# A minibinder against a ParE-like toxin domain

The target is a protein containing a ParE-like toxin domain of the type II toxin-antitoxin family, from Nitrososphaerota incertae sedis.

Target sequence: MWDADFDNLFRRQYKRLDSQLQKRVDDAVAEIVGSEDPTKLGEQKRGHLKHFYAYDLGRQYRIIYNISYNTKTIIFSNVGSHKQVYGKD

Starting binder, 63 residues: SGPFGLSPRDARELQRLIRKVLKKYPGEGLTARQIARHIREEYHFPAKAAQVSYQQLKMSAAQ

Predicted complex (target, then binder):
């Protein structure tokens, strides 16, 4: 099982989600940290974000994470709608 | 069992112990790994860093 690190931005975005989305995030986090290969659970980002993965939560929401193999840690960076992840609104 | 192998009772106890560690070591910027170590050594609860991280997420969302 991987360790988990939640960035401050992720924590703030998580708090703003409704309870149904928070439950989906909880289940996704457990799936990601419990997986043998968490790169299979998300779509790899491109360009300067190529070390990040996006887990699809449905409802156009996603979790953005990367993987630290040196510390065996999943780093959860963002959660929100496509517009919230890439823009100010 | 629930996420990260904790019952609801053990999850509540872990949250209580996290608060005790943070109160005992205020302002030290402890990581989840360091908090888990304090909990294991000082309170003999078999805490893992991932369990601590997850419980801290839940605690902050409940505020």
């Amino acid at each position: 099982m991987w360790d988990a690190d939640f960035d401050n931005l992720f924590r703030r975005q998580y708090k703003r989600l409704d309870s149904q989305l928070q439950k989906r995030v909880d289940d996704a986090v457990a799936e990601i940290v419990g997986s043998e290969d968490p790169t299979k659970l998300g779509e790899q980002k491109r360009g300067h974000l190529k070390h990040f993965y996006a887990y699809d939560l449905g409802r156009q929401y996603r979790i953005i994470y990367n993987i630290s193999y040196n510390t065996k840690t999943i780093i959860f960076s963002n959660v929100g709608s496509h517009k919230q992840v890439y823009g100010k609104d | 069992s629930g996420p990260f192998g904790l019952s609801p009772r053990d999850a509540r106890e872990l949250q209580r112990l996290i608060r005790k560690v943070l109160k005992k070591y205020p302002g030290e910027g402890l990581t989840a790994r360091q908090i888990a170590r304090h909990i294991r050594e000082e309170y003999h609860f078999p805490a893992k860093a991932a369990q601590v991280s997850y419980q801290q997420l839940k605690m902050s969302a409940a505020q």

The site combines a strand of the target (D3, A4, F6), its N-terminal M1, and two helical stretches, F10 to K15 and Q22 to V33. The binder lays its third helix across this surface, with further contacts from its second helix and its loops. Each variant is made from the best design so far, called the template, and compared with it. Swaps always refer to binder residues. All structures and effects on binding are computed, not measured, and may be mistaken.

## Helix 3 across the site

The first variant is A50->Q + L57->T, both in helix 3. A50 only grazes target residues M1 to A4, while L57 rests against target F6, F10, R11 and Y14. The pair scores far below the template and has no reliable binding pose. Threonine may be too short and polar for this largely aromatic patch, or glutamine too long for its place, but the effects cannot be separated.

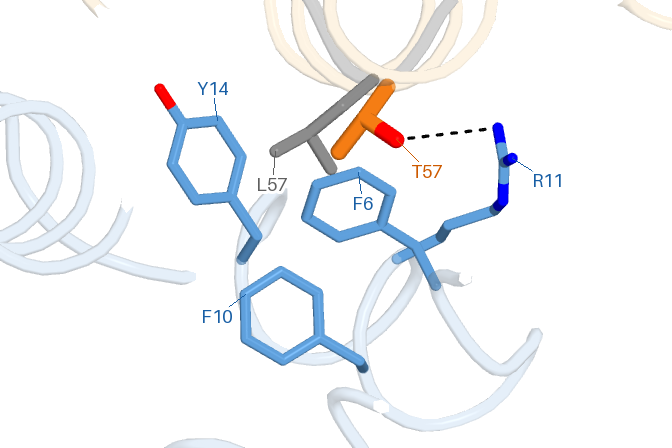
The L57->T swap, with the old side chain in gray, the new one in orange, and target F6, F10, R11 and Y14 in blue. The close-ups each come from a single predicted structure, whose polar contacts are dashed; some don't hold up in repeat predictions, and the text doesn't count them.

S60->H + A61->E changes the end of the same helix. S60 lies at the edge of contact with target R11 and K15, and A61 sits against target Y14 and K15. Together the swaps are predicted to impair binding severely. The binder cannot be placed with confidence, and either swap could be responsible.

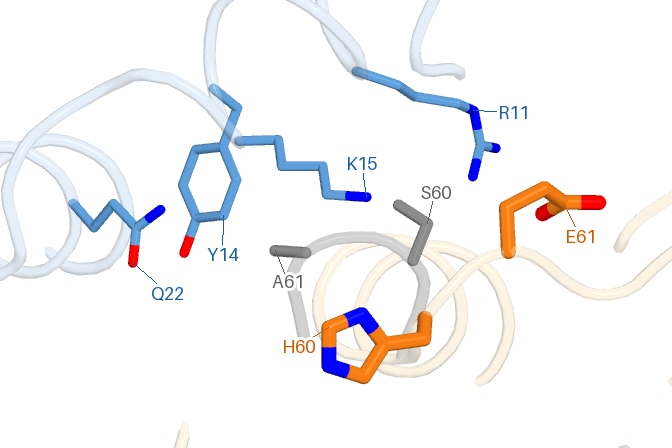
S60->H + A61->E laid onto the template's pose, with target R11, Y14, K15 and Q22.

In S53->M, the original serine donates or accepts a hydrogen bond at the backbone of target A4 and lies against A4 and F6. This variant falls far below the template, with no dependable pose. Methionine lacks the hydroxyl for that bond, and it is probably too long for a spot where the helix runs so close to the target strand.

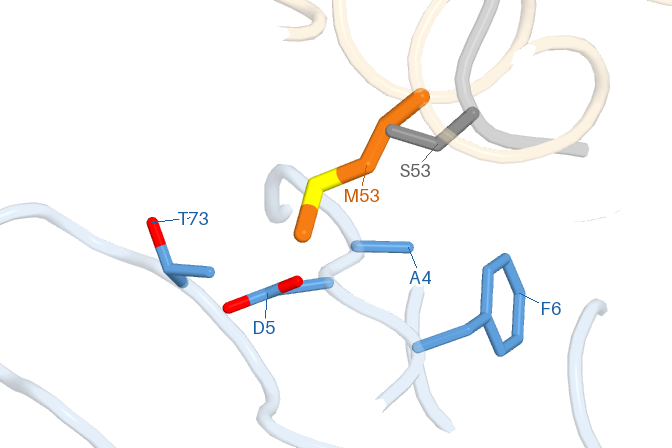
S53->M laid onto the template's pose, beside target A4, D5, F6 and T73.

L57->F puts a ring in place of the leucine that meets target F6, F10, R11 and Y14. The swap is predicted to impair binding, and the pose becomes uncertain. Aromatic neighbours do not guarantee room for another ring: the branched shape of leucine may simply fit them better.

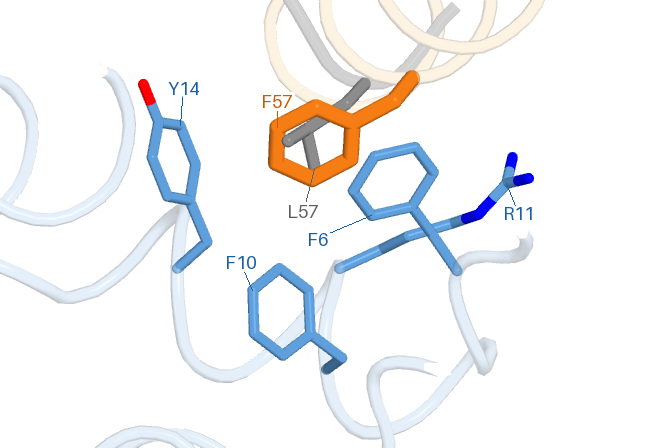
L57->F among target F6, F10, R11 and Y14.

K58->W replaces a helix 3 lysine that forms a hydrogen bond with target Y14 and a salt bridge with target D26. The result scores far below the template, and no convincing complex emerges. Tryptophan has no positive charge to pair with the aspartate, and its rigid bulk may add to the cost.

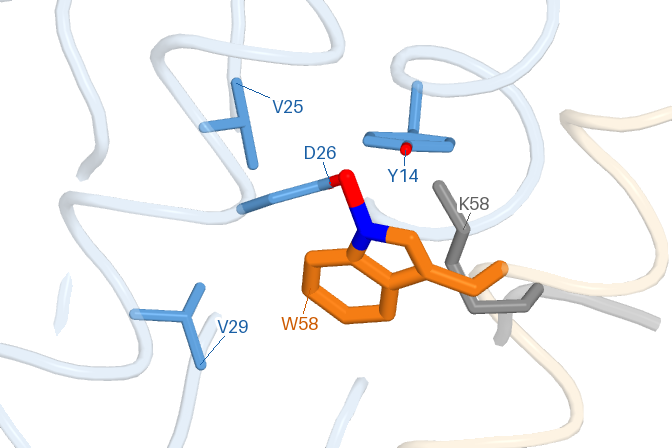
K58->W with target Y14, V25, D26 and V29.

S60->Y changes the serine that just reaches target R11 and K15. It is predicted to improve binding greatly. The tyrosine lies against target R11, R12 and K15, turning a marginal position into part of the interface. A likely reason is that a flat ring can cover the long stems of these basic side chains and interact favorably with their charged ends. This variant becomes the template.

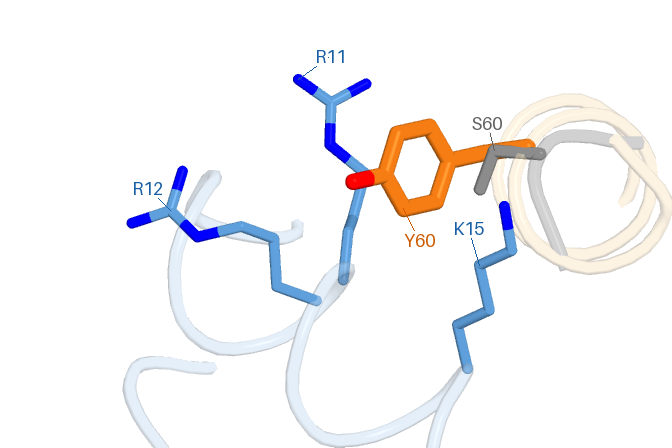
S60->Y beside target R11, R12 and K15.

## The loops and the tip of helix 3

K48->L + A61->K alters a loop lysine that leans on target M1, along with the alanine against target Y14 and K15. It scores far below the new template. L48 hardly reaches M1, and K61 finds no lasting contact. The backbone hydrogen bond from binder Q63 to target K15 is lost, although binder K58 gains one to that residue. A long, positive side chain may be unwelcome beside K15, but the looser contact at position 48 could also matter.

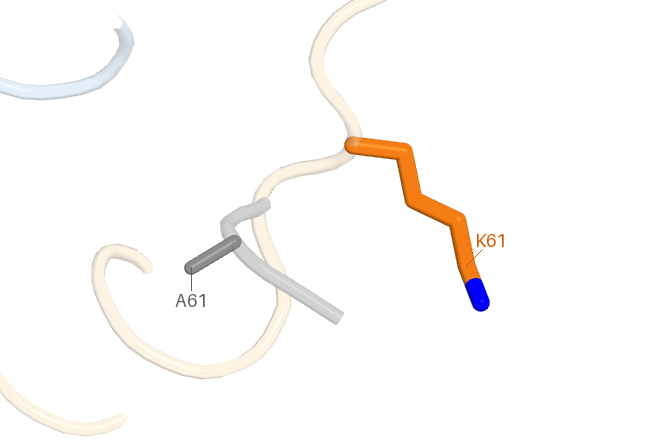
A61->K, with the earlier binder laid onto the variant's pose.

A61->E now comes alone, at the alanine facing target Y14 and K15. Predicted binding is strongly impaired, and the binder has no well-defined placement. Glutamate might seem a natural partner for K15, yet variants carrying either charge here do badly. That suggests the position is limited mainly by space.

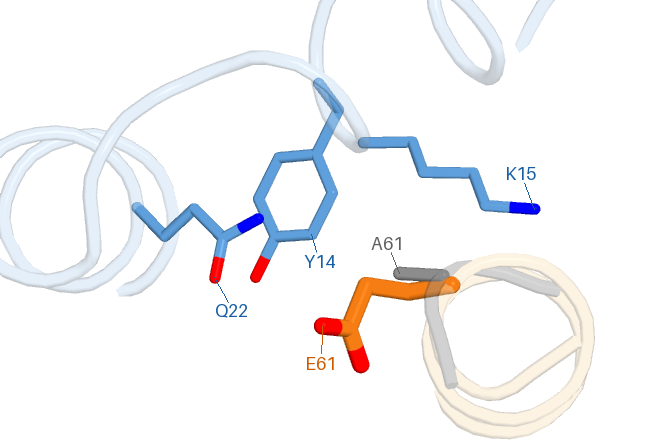
A61->E near target Y14, K15 and Q22.

In F4->L + A49->S, the phenylalanine belongs to the binder's N-terminal loop and covers target M1, V29, A30 and V33, while A49 in helix 3 brushes target D3. The pair scores above the template. L4 keeps the contacts with A30 and V33, S49 remains at the fringe of D3, and binder A50 now settles against target M1. The smaller leucine may let the helix seat differently, though neither swap can take the credit alone. Both are carried forward.

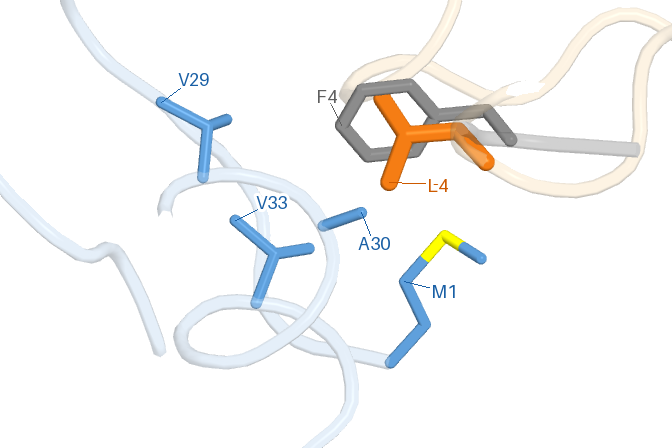
F4->L with target M1, V29, A30 and V33.

## Helix 3 and the target's charged residues

Y60->L exchanges the ring lying on target R11, R12 and K15 for a branched aliphatic side chain. This is predicted to impair binding sharply, leaving no trustworthy pose. Hydrophobic character alone seems insufficient at the basic patch, where the broad face of a ring may be what counts.

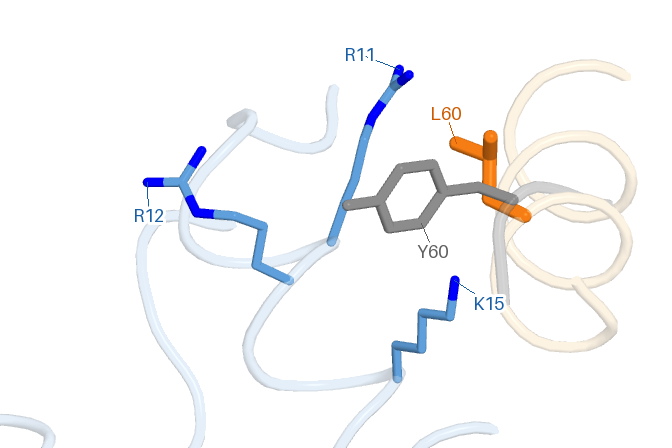
Y60->L next to target R11, R12 and K15.

S53->L + A61->H enlarges two small residues: the serine bonded to the backbone of target A4, and the alanine against target Y14 and K15. The variant lands far below the template and cannot be positioned reliably. Crowding at either site would agree with the single swaps S53->M and A61->E, but this pair does not show which matters more.

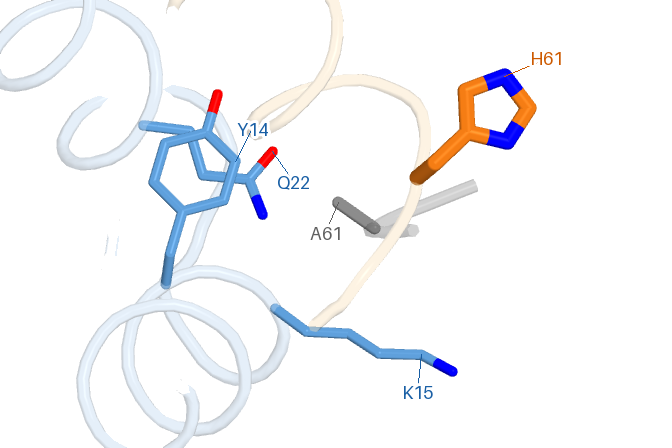
A61->H laid onto the template's pose, with target Y14, K15 and Q22.

K58->E reverses the charge of the lysine that links target Y14 and D26. A large loss of binding is predicted, with no settled pose. Glutamate would face another acid in D26, so repulsion is plausible. Since neutral tryptophan also does badly, the simplest shared explanation is the loss of lysine's polar contacts.

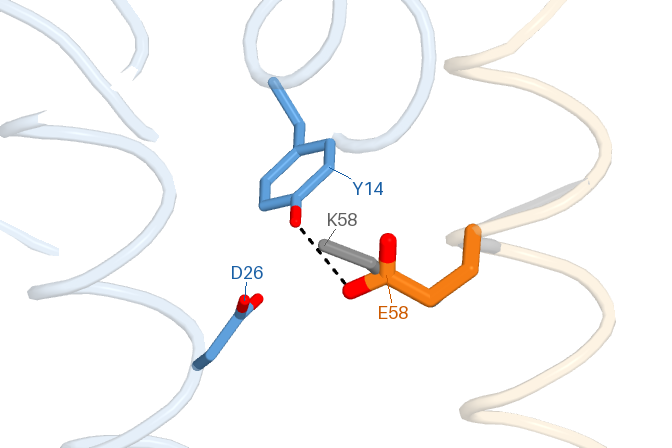
K58->E with target Y14 and D26.

L4->A + K58->S shortens both the loop leucine on target A30 and V33 and the lysine bound to target Y14 and D26. It scores far below the template, and its placement is uncertain. Serine cannot make the salt bridge, and alanine offers less hydrophobic surface. Other swaps of K58 are costly on their own, so this variant says little about alanine at position 4.

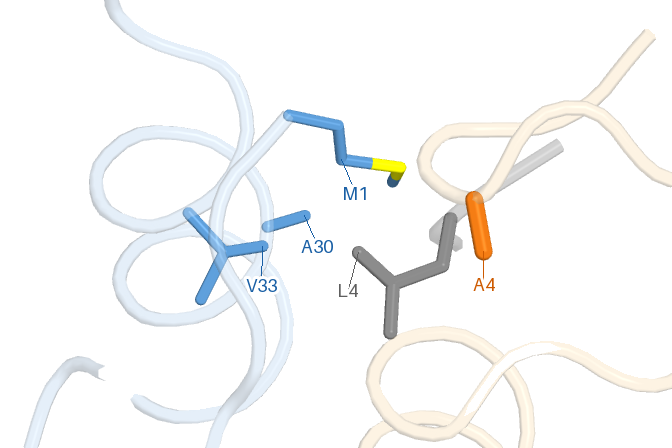
L4->A near target M1, A30 and V33.

Y60->E places an acid where tyrosine covers target R11, R12 and K15. The swap is predicted to impair binding. E60 lies against R11 and forms a salt bridge with it, but gives up the contacts with R12 and K15. Charge pairing may explain why the loss is milder than with leucine, yet it apparently does not replace the ring's wider coverage.

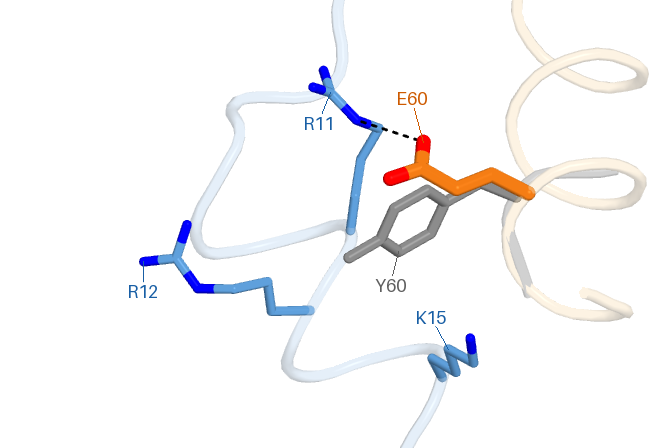
Y60->E beside target R11, R12 and K15.

A50->S adds a hydroxyl to the helix 3 alanine, which in this template rests on target M1 and D3. The variant scores far below the template. S50 makes only glancing contact with target M1 to A4 and V33, and binder K48 loses its hold on M1. A polar group may be poorly tolerated in this close fit, since burying a hydroxyl without a good partner is costly.

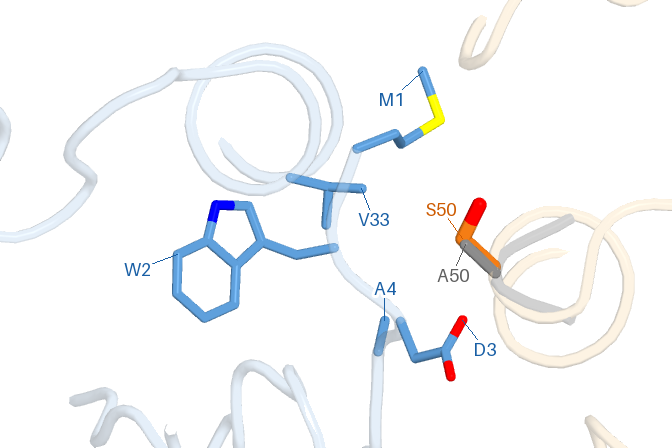
A50->S with target M1, W2, D3, A4 and V33.

Y60->F removes the hydroxyl from the tyrosine on target R11, R12 and K15. Predicted binding is essentially unchanged. Phenylalanine touches the same residues, which points to the ring as the useful feature and suggests that the hydroxyl adds little. The template keeps Y60.

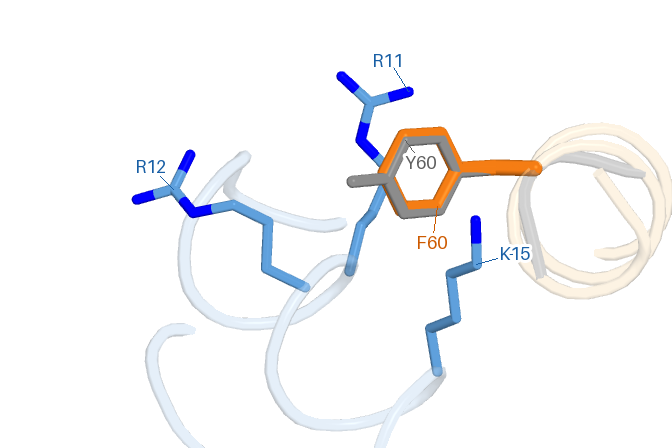
Y60->F alongside target R11, R12 and K15.

## Around target D26 and the N-terminal strand

A50->W + K58->S replaces the alanine on target M1 and D3, together with the lysine paired with target Y14 and D26. The combination is predicted to impair binding heavily and yields no credible pose. Tryptophan probably needs more room than position 50 offers, but losing the lysine could account for the result by itself.

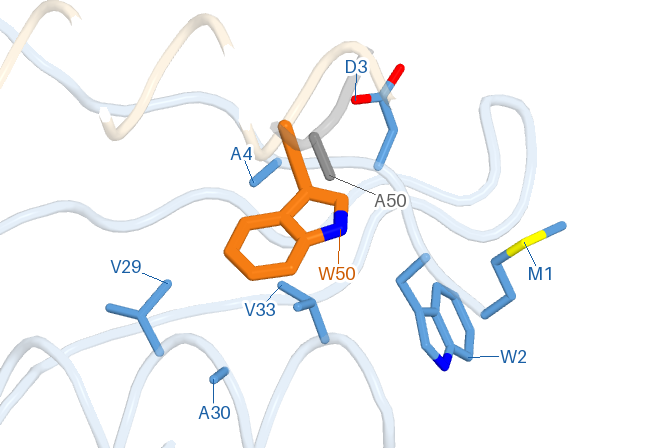
A50->W with target M1 to A4, V29, A30 and V33.

Y54->F takes the hydroxyl off a helix 3 tyrosine that both touches target D26 and forms a hydrogen bond with it. This variant scores above the template. F54 lies against target D26 and V29, and binder K58 now rests on D26 as well as forming the salt bridge. Possibly the ring, freed from its hydrogen bond, moves toward the hydrophobic valine and gives the lysine better access to the aspartate. A modelled hydrogen bond is thus not always worth keeping. F54 joins the template.

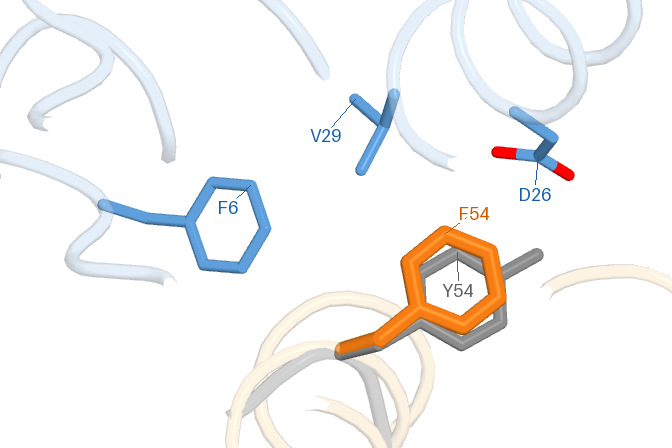
Y54->F among target F6, D26 and V29.

R33->D reverses a charge in helix 2, where the template's arginine forms a salt bridge with target D3 and a hydrogen bond to the backbone of target T71. It scores below the template. D33 has no persistent contact with the target, probably because aspartate is too short to span the gap and carries the same charge as D3. R33 stays.

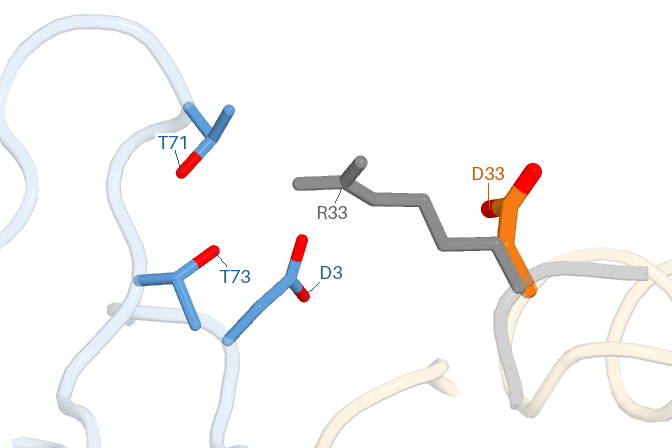
R33->D with target D3, T71 and T73.

## The whole interface

The best design carries F4->L + A49->S + Y54->F + S60->Y. It scores far above the starting binder, and its interface is predicted with confidence.

Final sequence: SGPLGLSPRDARELQRLIRKVLKKYPGEGLTARQIARHIREEYHFPAKSAQVSFQQLKMYAAQ

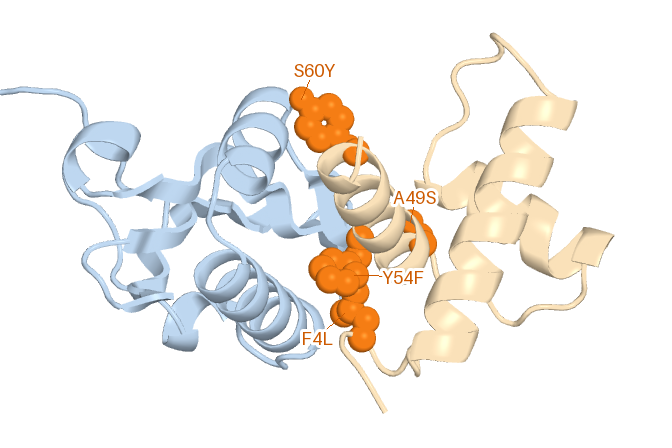
The final complex, with the target in pale blue, the binder in pale orange, and side chains that differ from the start as orange spheres.

The predictions favor an interface carried by helix 3, with side chains matched to each patch. Position 60 wants an aromatic ring over target R11, R12 and K15: tyrosine and phenylalanine serve about equally, while serine, leucine and glutamate fall short. Position 57 favors leucine over phenylalanine against target F6, F10 and Y14. Position 54 favors phenylalanine over tyrosine beside target D26 and V29.

Between these larger side chains, the predictions favor small ones: alanine at 50 against target M1 and D3, serine at 53 for the backbone of target A4, and alanine at 61 against target Y14 and K15. Every variant that enlarges one of them scores far lower, although several also carry a second swap. At position 50, even an added hydroxyl is costly.

Positive charge is favored opposite the target's acids, with lysine at 58 for D26 and Y14, and arginine at 33 for D3. At the rim, the best design has leucine at 4 on target M1, A30 and V33, and lysine at 48 on M1, though neither position is tested alone. For predicted binding, the changes to avoid are replacing K58, reversing the charge at 33, removing the ring at 60, and adding bulk at 50, 53 or 61.